# Fitting a minibinder to a YfiR family protein

This site mixes hydrophobic helical surfaces with acidic and basic side chains, so a binder must cover nonpolar patches without leaving polar groups buried and unpaired. The target is a YfiR family protein from a Candidatus Competibacteraceae bacterium, and the binder is a 63-residue, two-helix miniprotein.

Target: MVVLRRWRRFSRQVWMRVLAIGLQLLALSGMAQEYGEYEVKAAYLYNFARFAKWPTSVFAEDSSLLVLCIVGKNPFGDALDALAGKAVDTHAIRIQHMTGLPGVAALRGCHLLFISRSEQGRLPQLLATLEGLPVLSVSDIDSFAQVGGMIGLVERDRRIHFDINLAVVQRSGIRLSSQLLKLARVFDE

Starting binder: QEEEAEKAARDFLFFVLFLALKIIKKAKEKGGGEETKKEAAIAIQQLLEMLSFFLELQEEENQ

Co-folded model of the target and the binder:
């Protein structure tokens, strides 16, 4: 009994290392023209959800859902849809796609909102509607964190990094992990 | 508490595996050049670094 539990913990770390080595070897054998940019961004979205805390009032009493919304053209393809049903604390992720300019009632149904680059012309209206709402806004629109978004995905040296506007996050009542903040370039405006 | 942490770690691991295999499938279908291979390898390496970092972060926050 104890040996099986010890074996499972040991094998989990060993298996994660074996999988990492296997993926490295597969990557060396052949690659496509597409950069994997939105695959990396999708992994960031999942971890932003995992390492953010919302006020408990945003979850319906009988709901175990964390709603990840995307507004505008979907740049992820099916990479984002693969998050559906995955766990974040006691919640399961639901993906919700939006078009047009959603109003405050529609936005309040989201816990995390990805704002596509297609919405750049509507960004001021979206940000004004989102102000103070407990909705974690994320986008790869240029200067997103600087113009009043919460988390801006940025590319530097062919790698995806992220910026955080801590003041905007704090006004929403959302809390971000201190370790997540350490990875970010933080704006406090 | 331990069961929820194991489920979250497993979910993230399988998501990273899915994303990495998706990148590799695109590489195989497109037959990309030298620059595309380099960029795809960078993305896969970043996914693996994220896997290591965020799994370690989850362990630290569970203590």
């Amino acid at each position: 009994m104890v040996v099986l539990r010890r074996w499972r913990r040991f094998s989990r770390q060993v298996w994660m290392r074996v999988l990492a080595i296997g993926l490295q070897l597969l990557a060396l054998s052949g690659m496509a023209q597409e950069y994997g940019e939105y695959e990396v961004k999708a992994a960031y979205l999942y971890n932003f959800a995992r390492f953010a805390k919302w006020p408990t009032s945003v979850f319906a009493e009988d709901s175990s859902l964390l709603v990840l919304c995307i507004v505008g053209k979907n740049p992820f393809g099916d990479a984002l849809d693969a998050l559906a049903g995955k766990a974040v604390d006691t919640h399961a992720i639901r993906i919700q796609h939006m078009t047009g300019l959603p109003g405050v009632a529609a936005l309040r149904g989201c816990h995390l909102l990805f704002i596509s680059r297609s919405e750049q012309g509507r960004l001021p209206q979206l940000l004004a509607t989102l102000e103070g709402l407990p909705v974690l806004s994320v986008s790869d629109i240029d200067s997103f964190a600087q113009v009043g978004g919460m988390i801006g995905l940025v590319e530097r040296d062919r790698r995806i990094h992220f910026d955080i506007n801590l003041a905007v996050v704090q006004r929403s009542g959302i809390r971000l992990s201190s370790q997540l903040l350490k990875l970010a370039r933080v704006f406090d405006e | 508490q331990e069961e929820e942490a194991e489920k979250a770690a497993r979910d993230f691991l399988f998501f990273v595996l899915f994303l990495a295999l998706k990148i590799i499938k695109k590489a195989k279908e497109k037959g990309g050049g030298e620059e595309t291979k380099k960029e795809a390898a960078i993305a896969i390496q970043q996914l693996l670094e994220m896997l290591s970092f965020f799994l370690e972060l989850q362990e630290e926050e569970n203590q």

All structures and binding outcomes here are computed from modelled interfaces, not measured. Each variant is built on the current lead, initially the starting binder, and compared with it. Edits always name binder residues.

## Phe15Leu + Thr36Ala + Leu57Ala

Does this variant bind better or worse than the starting binder?

Prediction: Better, and all three edits carry forward. In helix 1, Leu15 keeps the target's Tyr46, Ala82 and Leu83 but releases Ala42 and Lys86. In helix 2, Ala36 only grazes target Ala32, while Ala57 retains target Phe51 and Gln179, which binder Phe53 now also reaches. Smaller side chains may let the helices settle more comfortably.

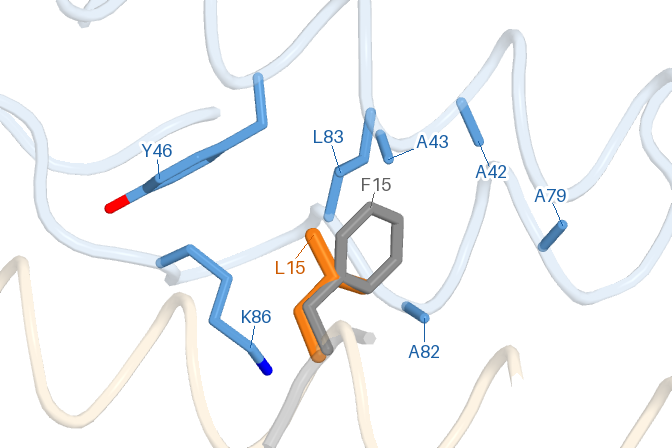
Phe15Leu near target Tyr46, Ala82 and Leu83, with the old side chain gray, the new one orange and target residues blue. Dashes in these pictures mark polar contacts in a single prediction; the text counts only contacts that most of the models share.

## Glu6Ile + Ile42Leu + Ile44Gly

Would this variant outcompete the current lead for the target?

Prediction: No, plausibly it would lose. Ile6 forfeits a salt bridge to target Arg8, while Leu42 still meets target Arg158. Position 44 hardly touches the target either way, but glycine there could destabilize helix 2.

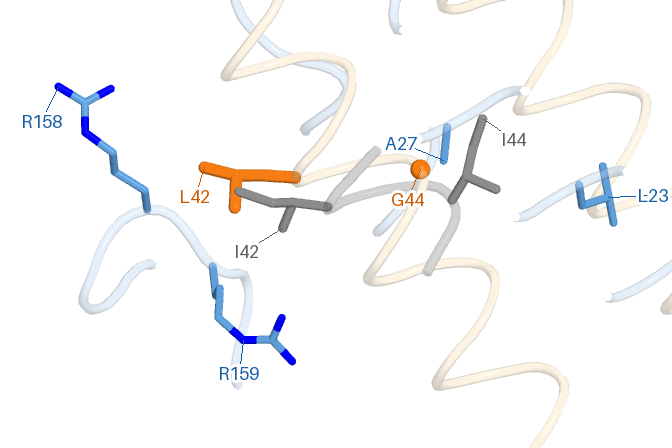
Ile42Leu and Ile44Gly with target Leu23, Ala27, Arg158 and Arg159.

## Phe12Tyr + Ala27Lys + Gln46Met

After these edits, does the binder bind more or less avidly?

Prediction: Far less avidly, it seems, and the model finds no reliable placement. In the current lead, Phe12 rests against target Ala43, Tyr46 and Asn47, Ala27 makes only glancing contact, and Gln46 hydrogen-bonds to target Tyr44 and the Ile160 backbone. Methionine cannot replace those bonds, a possible cause.

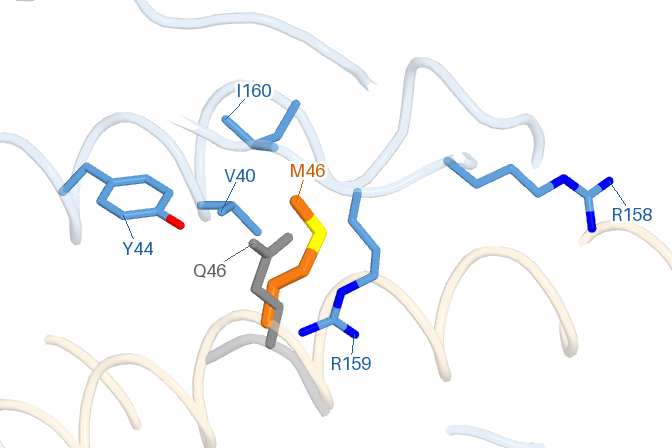
Gln46Met, overlaid on the current lead's pose, with target Val40, Tyr44 and Ile160.

## Glu4Thr + Leu19His + Ala57Thr

Do these edits compromise recognition of the target?

Prediction: Yes, severely. Leu19 lies against target Glu39, Ala43 and Ala79; histidine loses Ala43, and its polar ring may suit the small alanine patch poorly. Thr4 keeps target Asp89 but loses Thr90, and Thr57 keeps the same partners as alanine.

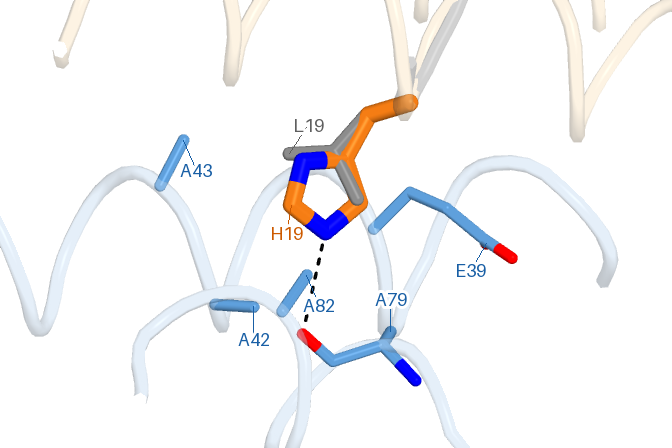
Leu19His with target Glu39, Ala43 and Ala79.

## Ile24Leu + Glu35Asp + Met50Phe

Is binding better or worse with these edits?

Prediction: Much worse. Leu24 still touches target Leu26, but the shorter Asp35 loses the salt bridge to target Arg158. Phe50 adds target Val40 to methionine's partners, Ala43 and Tyr44, yet a rigid ring may fit less well than a flexible chain.

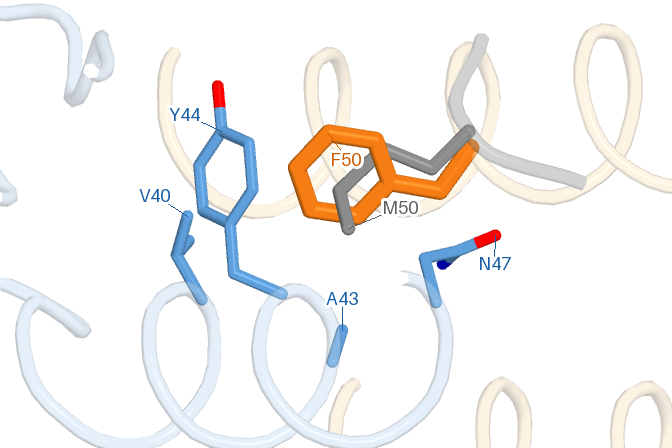
Met50Phe with target Val40, Ala43 and Tyr44.

## Leu15Val + Glu61Ile

Would this variant beat the current lead to the target?

Prediction: No, it would probably lose. Val15 touches target Ala82 and Lys86 but no longer Tyr46 or Leu83, suggesting it is too short. Ile61 trades a salt bridge with target Arg50 for contact with Phe51.

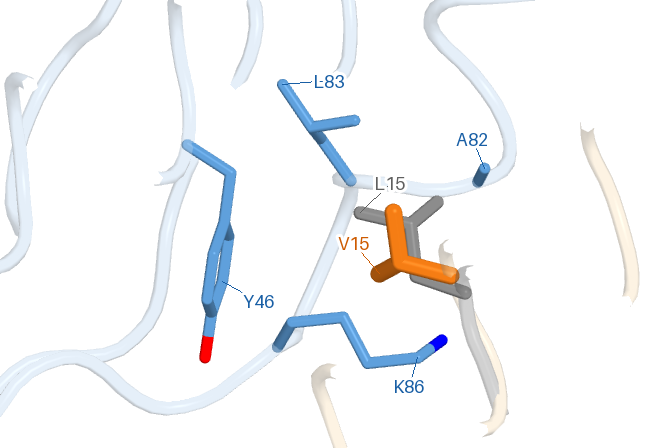
Leu15Val with target Tyr46, Ala82, Leu83 and Lys86.

## Ala27Glu + Lys37Leu + Phe53Ser

Does the binder now hold the target more or less avidly?

Prediction: Less avidly, it seems. Glu27 gains contact with the target loop from Met31 to Gln33, and position 37 shifts from target Gly30 to Gln33. Ser53, however, abandons target Phe51, Gln179, Leu180 and Leu183. Uncovering that largely hydrophobic patch probably outweighs the loop contacts.

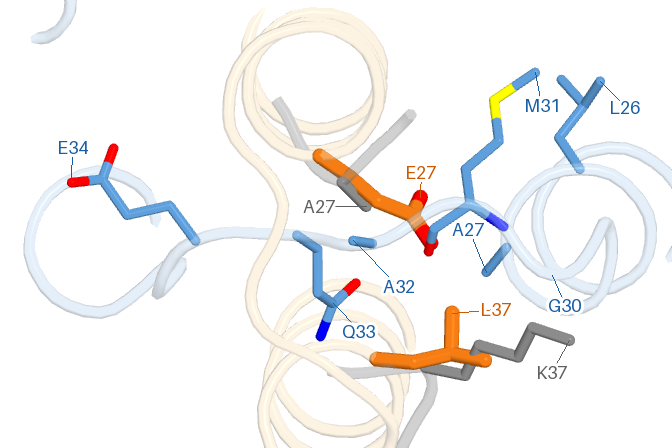
Ala27Glu and Lys37Leu beside target Gly30, Met31, Ala32 and Gln33.

## Leu47Arg + Glu49Gln

Is recognition compromised by this pair?

Prediction: Yes, drastically, and no dependable binding arrangement emerges. In the current lead, Leu47 covers target Val40 and Glu49 pairs with target Arg159. Arginine would put a charge against a nonpolar surface, and glutamine cannot form the salt bridge; either could be responsible.

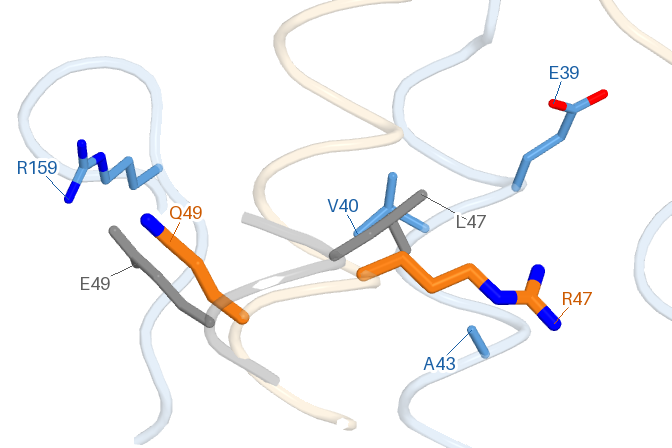
Leu47Arg and Glu49Gln with target Val40 and Arg159.

## Lys28Ala + Gln46Leu + Glu60Lys

Do these edits leave binding better or worse?

Prediction: Far worse. Leu46 still touches target Val40 and Arg159 but loses the hydrogen bonds to Tyr44 and Ile160. Lys60 loses one to target Gln179, while Ala28 gains a backbone bond to target Met31. Both variants with a nonpolar residue 46 fare badly, suggesting that glutamine's amide matters.

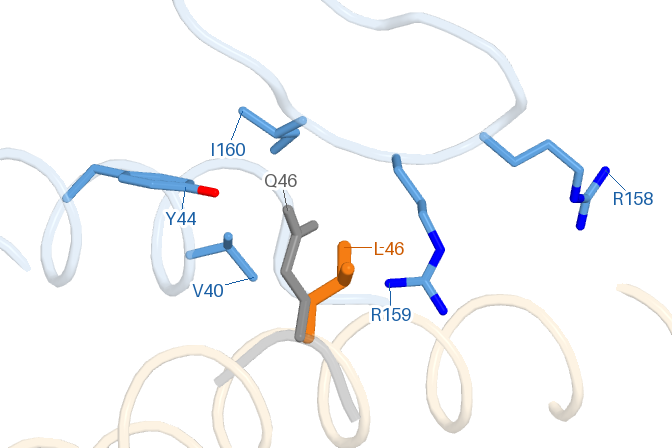
Gln46Leu with target Val40, Tyr44, Arg159 and Ile160.

## Glu4Leu + Ser52Glu

Would this variant outcompete the current lead?

Prediction: Plausibly not; they look evenly matched, so the current lead stays. Leu4 loosens contact with target Asp89 and Thr90, and Glu52 merely brushes target Arg17, where serine had no steady partner. Both positions seem peripheral.

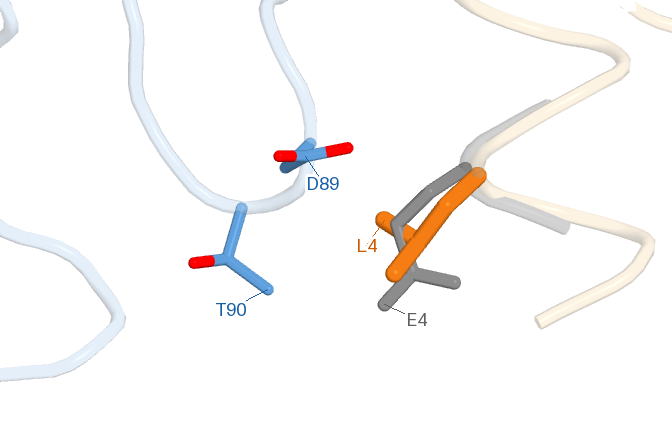
Glu4Leu with target Asp89 and Thr90.

## Gly33His + Met50Val

After these edits, is binding more or less avid?

Prediction: Less avid, apparently. Loop position 33 has no steady target contact either way, and Val50 keeps target Ala43 and Tyr44. Elsewhere, binder Glu35 and Ile42 lose target Arg158. Valine may underfill methionine's space, or losing the flexible glycine may strain the loop.

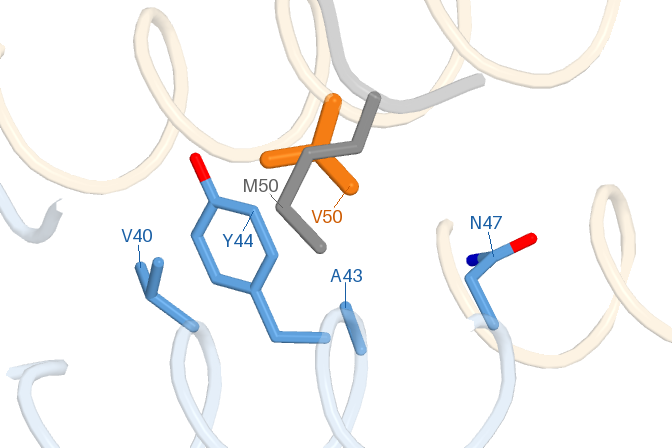
Met50Val with target Val40, Ala43 and Tyr44.

## Ala8Glu + Glu59Arg

Does this pair compromise recognition?

Prediction: No, recognition improves, and this variant becomes the current lead. Ala8 offered a backbone hydrogen bond to target Tyr46. Glu8 instead forms a salt bridge with target Arg50, lies against Ala87 and Val88, and hydrogen-bonds to the Asp89 backbone. That network could explain the gain, since Arg59 exchanges a salt bridge to target Arg12 for a seemingly unfavorable position near Arg9.

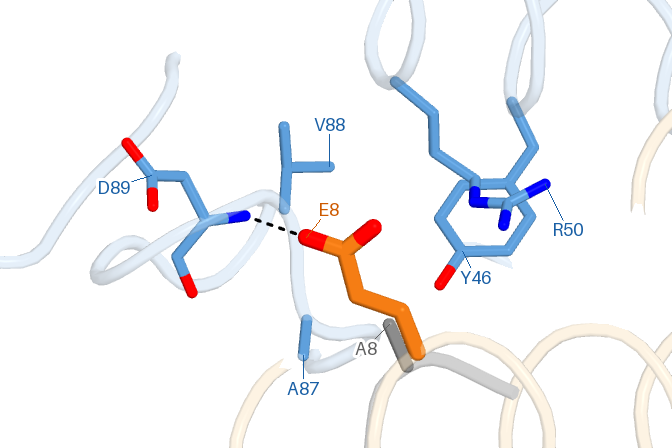
Ala8Glu with target Arg50, Ala87, Val88 and Asp89.

## Leu13Tyr + Ile42Leu

Does this variant bind better or worse than the current lead?

Prediction: Neither; binding looks about equal, and the edits are dropped. Tyr13 loses a faint contact with target Leu19, and Leu42 touches target Arg158 more lightly. Leucine thus seems tolerated at 42, pointing to Glu6Ile or Ile44Gly for the earlier setback.

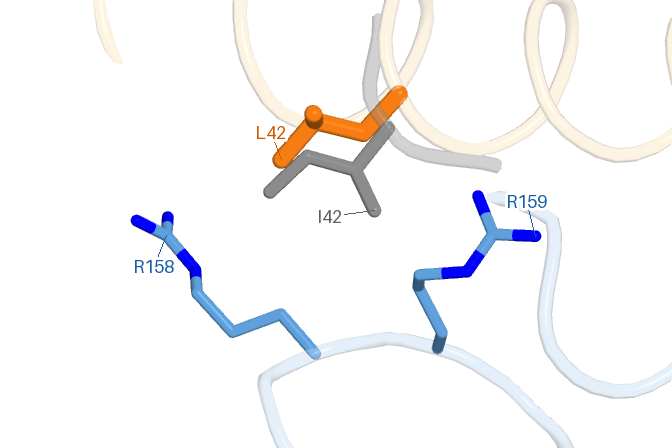
Ile42Leu with target Arg158 and Arg159.

## Lys7Leu + Phe53Tyr + Glu61Asp

Would this variant win the target from the current lead?

Prediction: Plausibly not; they look level, and the current lead stands. Leu7 keeps target Ala87. Tyr53 retains target Leu183 and adds a hydrogen bond to the Gln179 backbone. Asp61 keeps its bond to target Ser177 but loses Phe51 and Gln179. Gains and losses may cancel.

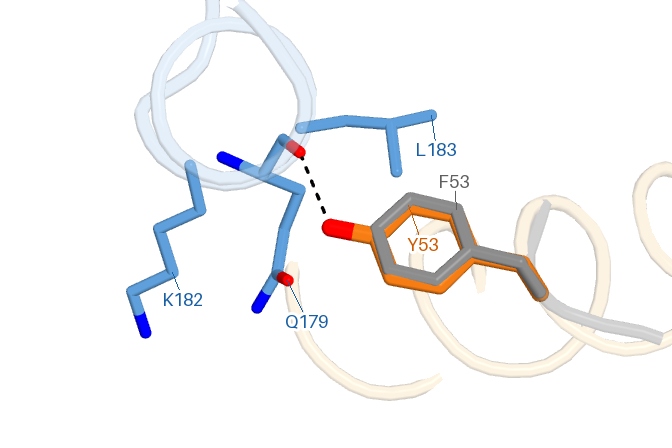
Phe53Tyr with target Gln179, Lys182 and Leu183.

## Leu15Phe + Arg59Glu

With these starting residues restored, does the binder bind more or less avidly?

Prediction: Less avidly, it seems. Phe15 adds target Ala42 to leucine's partners, and Glu59 regains its salt bridge to target Arg12, so the new contacts do not explain the decline. Binder Phe12 does lose target Asn47, hinting that the larger ring disturbs its neighbors, although neither edit is tested alone.

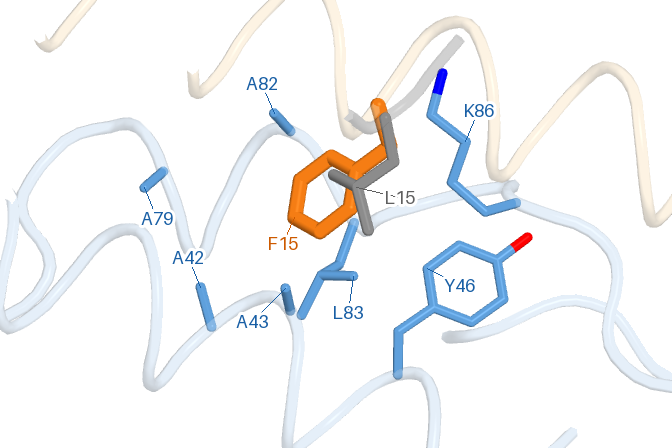
Leu15Phe with target Ala42, Tyr46, Ala82, Leu83 and Lys86.

## What this target wants from a binder

The best design carries Ala8Glu + Phe15Leu + Thr36Ala + Leu57Ala + Glu59Arg. It is predicted to bind far better than the starting binder, with a confidently modelled interface.

Final binder: QEEEAEKEARDFLFLVLFLALKIIKKAKEKGGGEEAKKEAAIAIQQLLEMLSFFLEAQREENQ

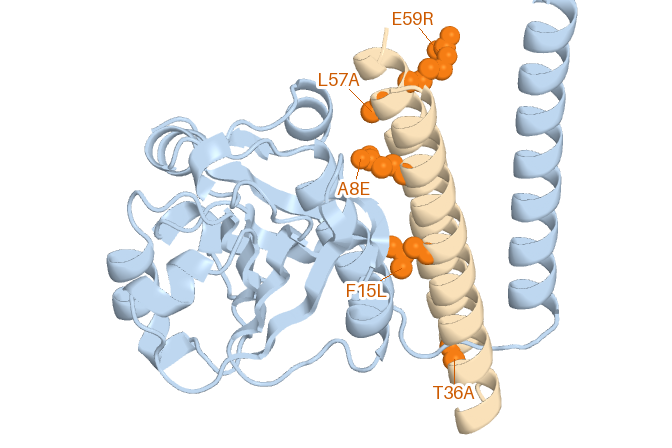
The final complex, with the target pale blue, the binder pale orange and side chains that differ from the start as orange spheres.

Because every variant combines edits, individual preferences remain inferences. On helix 1, the predictions favor Glu8 paired with target Arg50, and a hydrophobic stripe of Phe12, Leu15 and Leu19 across target Ala43, Tyr46, Ala79, Ala82 and Leu83. Leucine appears to suit position 15 better than valine or phenylalanine.

On helix 2, they favor Gln46 hydrogen-bonding to target Tyr44 and Ile160, Leu47 on target Val40, and flexible Met50 against target Ala43 and Tyr44. Glu35 and Glu49 complement target Arg158 and Arg159, and an aromatic residue at 53 covers target Leu183.

They disfavor a nonpolar residue at 46, polar or charged replacements for Leu19 and Leu47, serine at 53, and ringed or branched substitutes for Met50. Extra contacts alone do not ensure better predicted binding; the size and polarity of each side chain seem to matter more.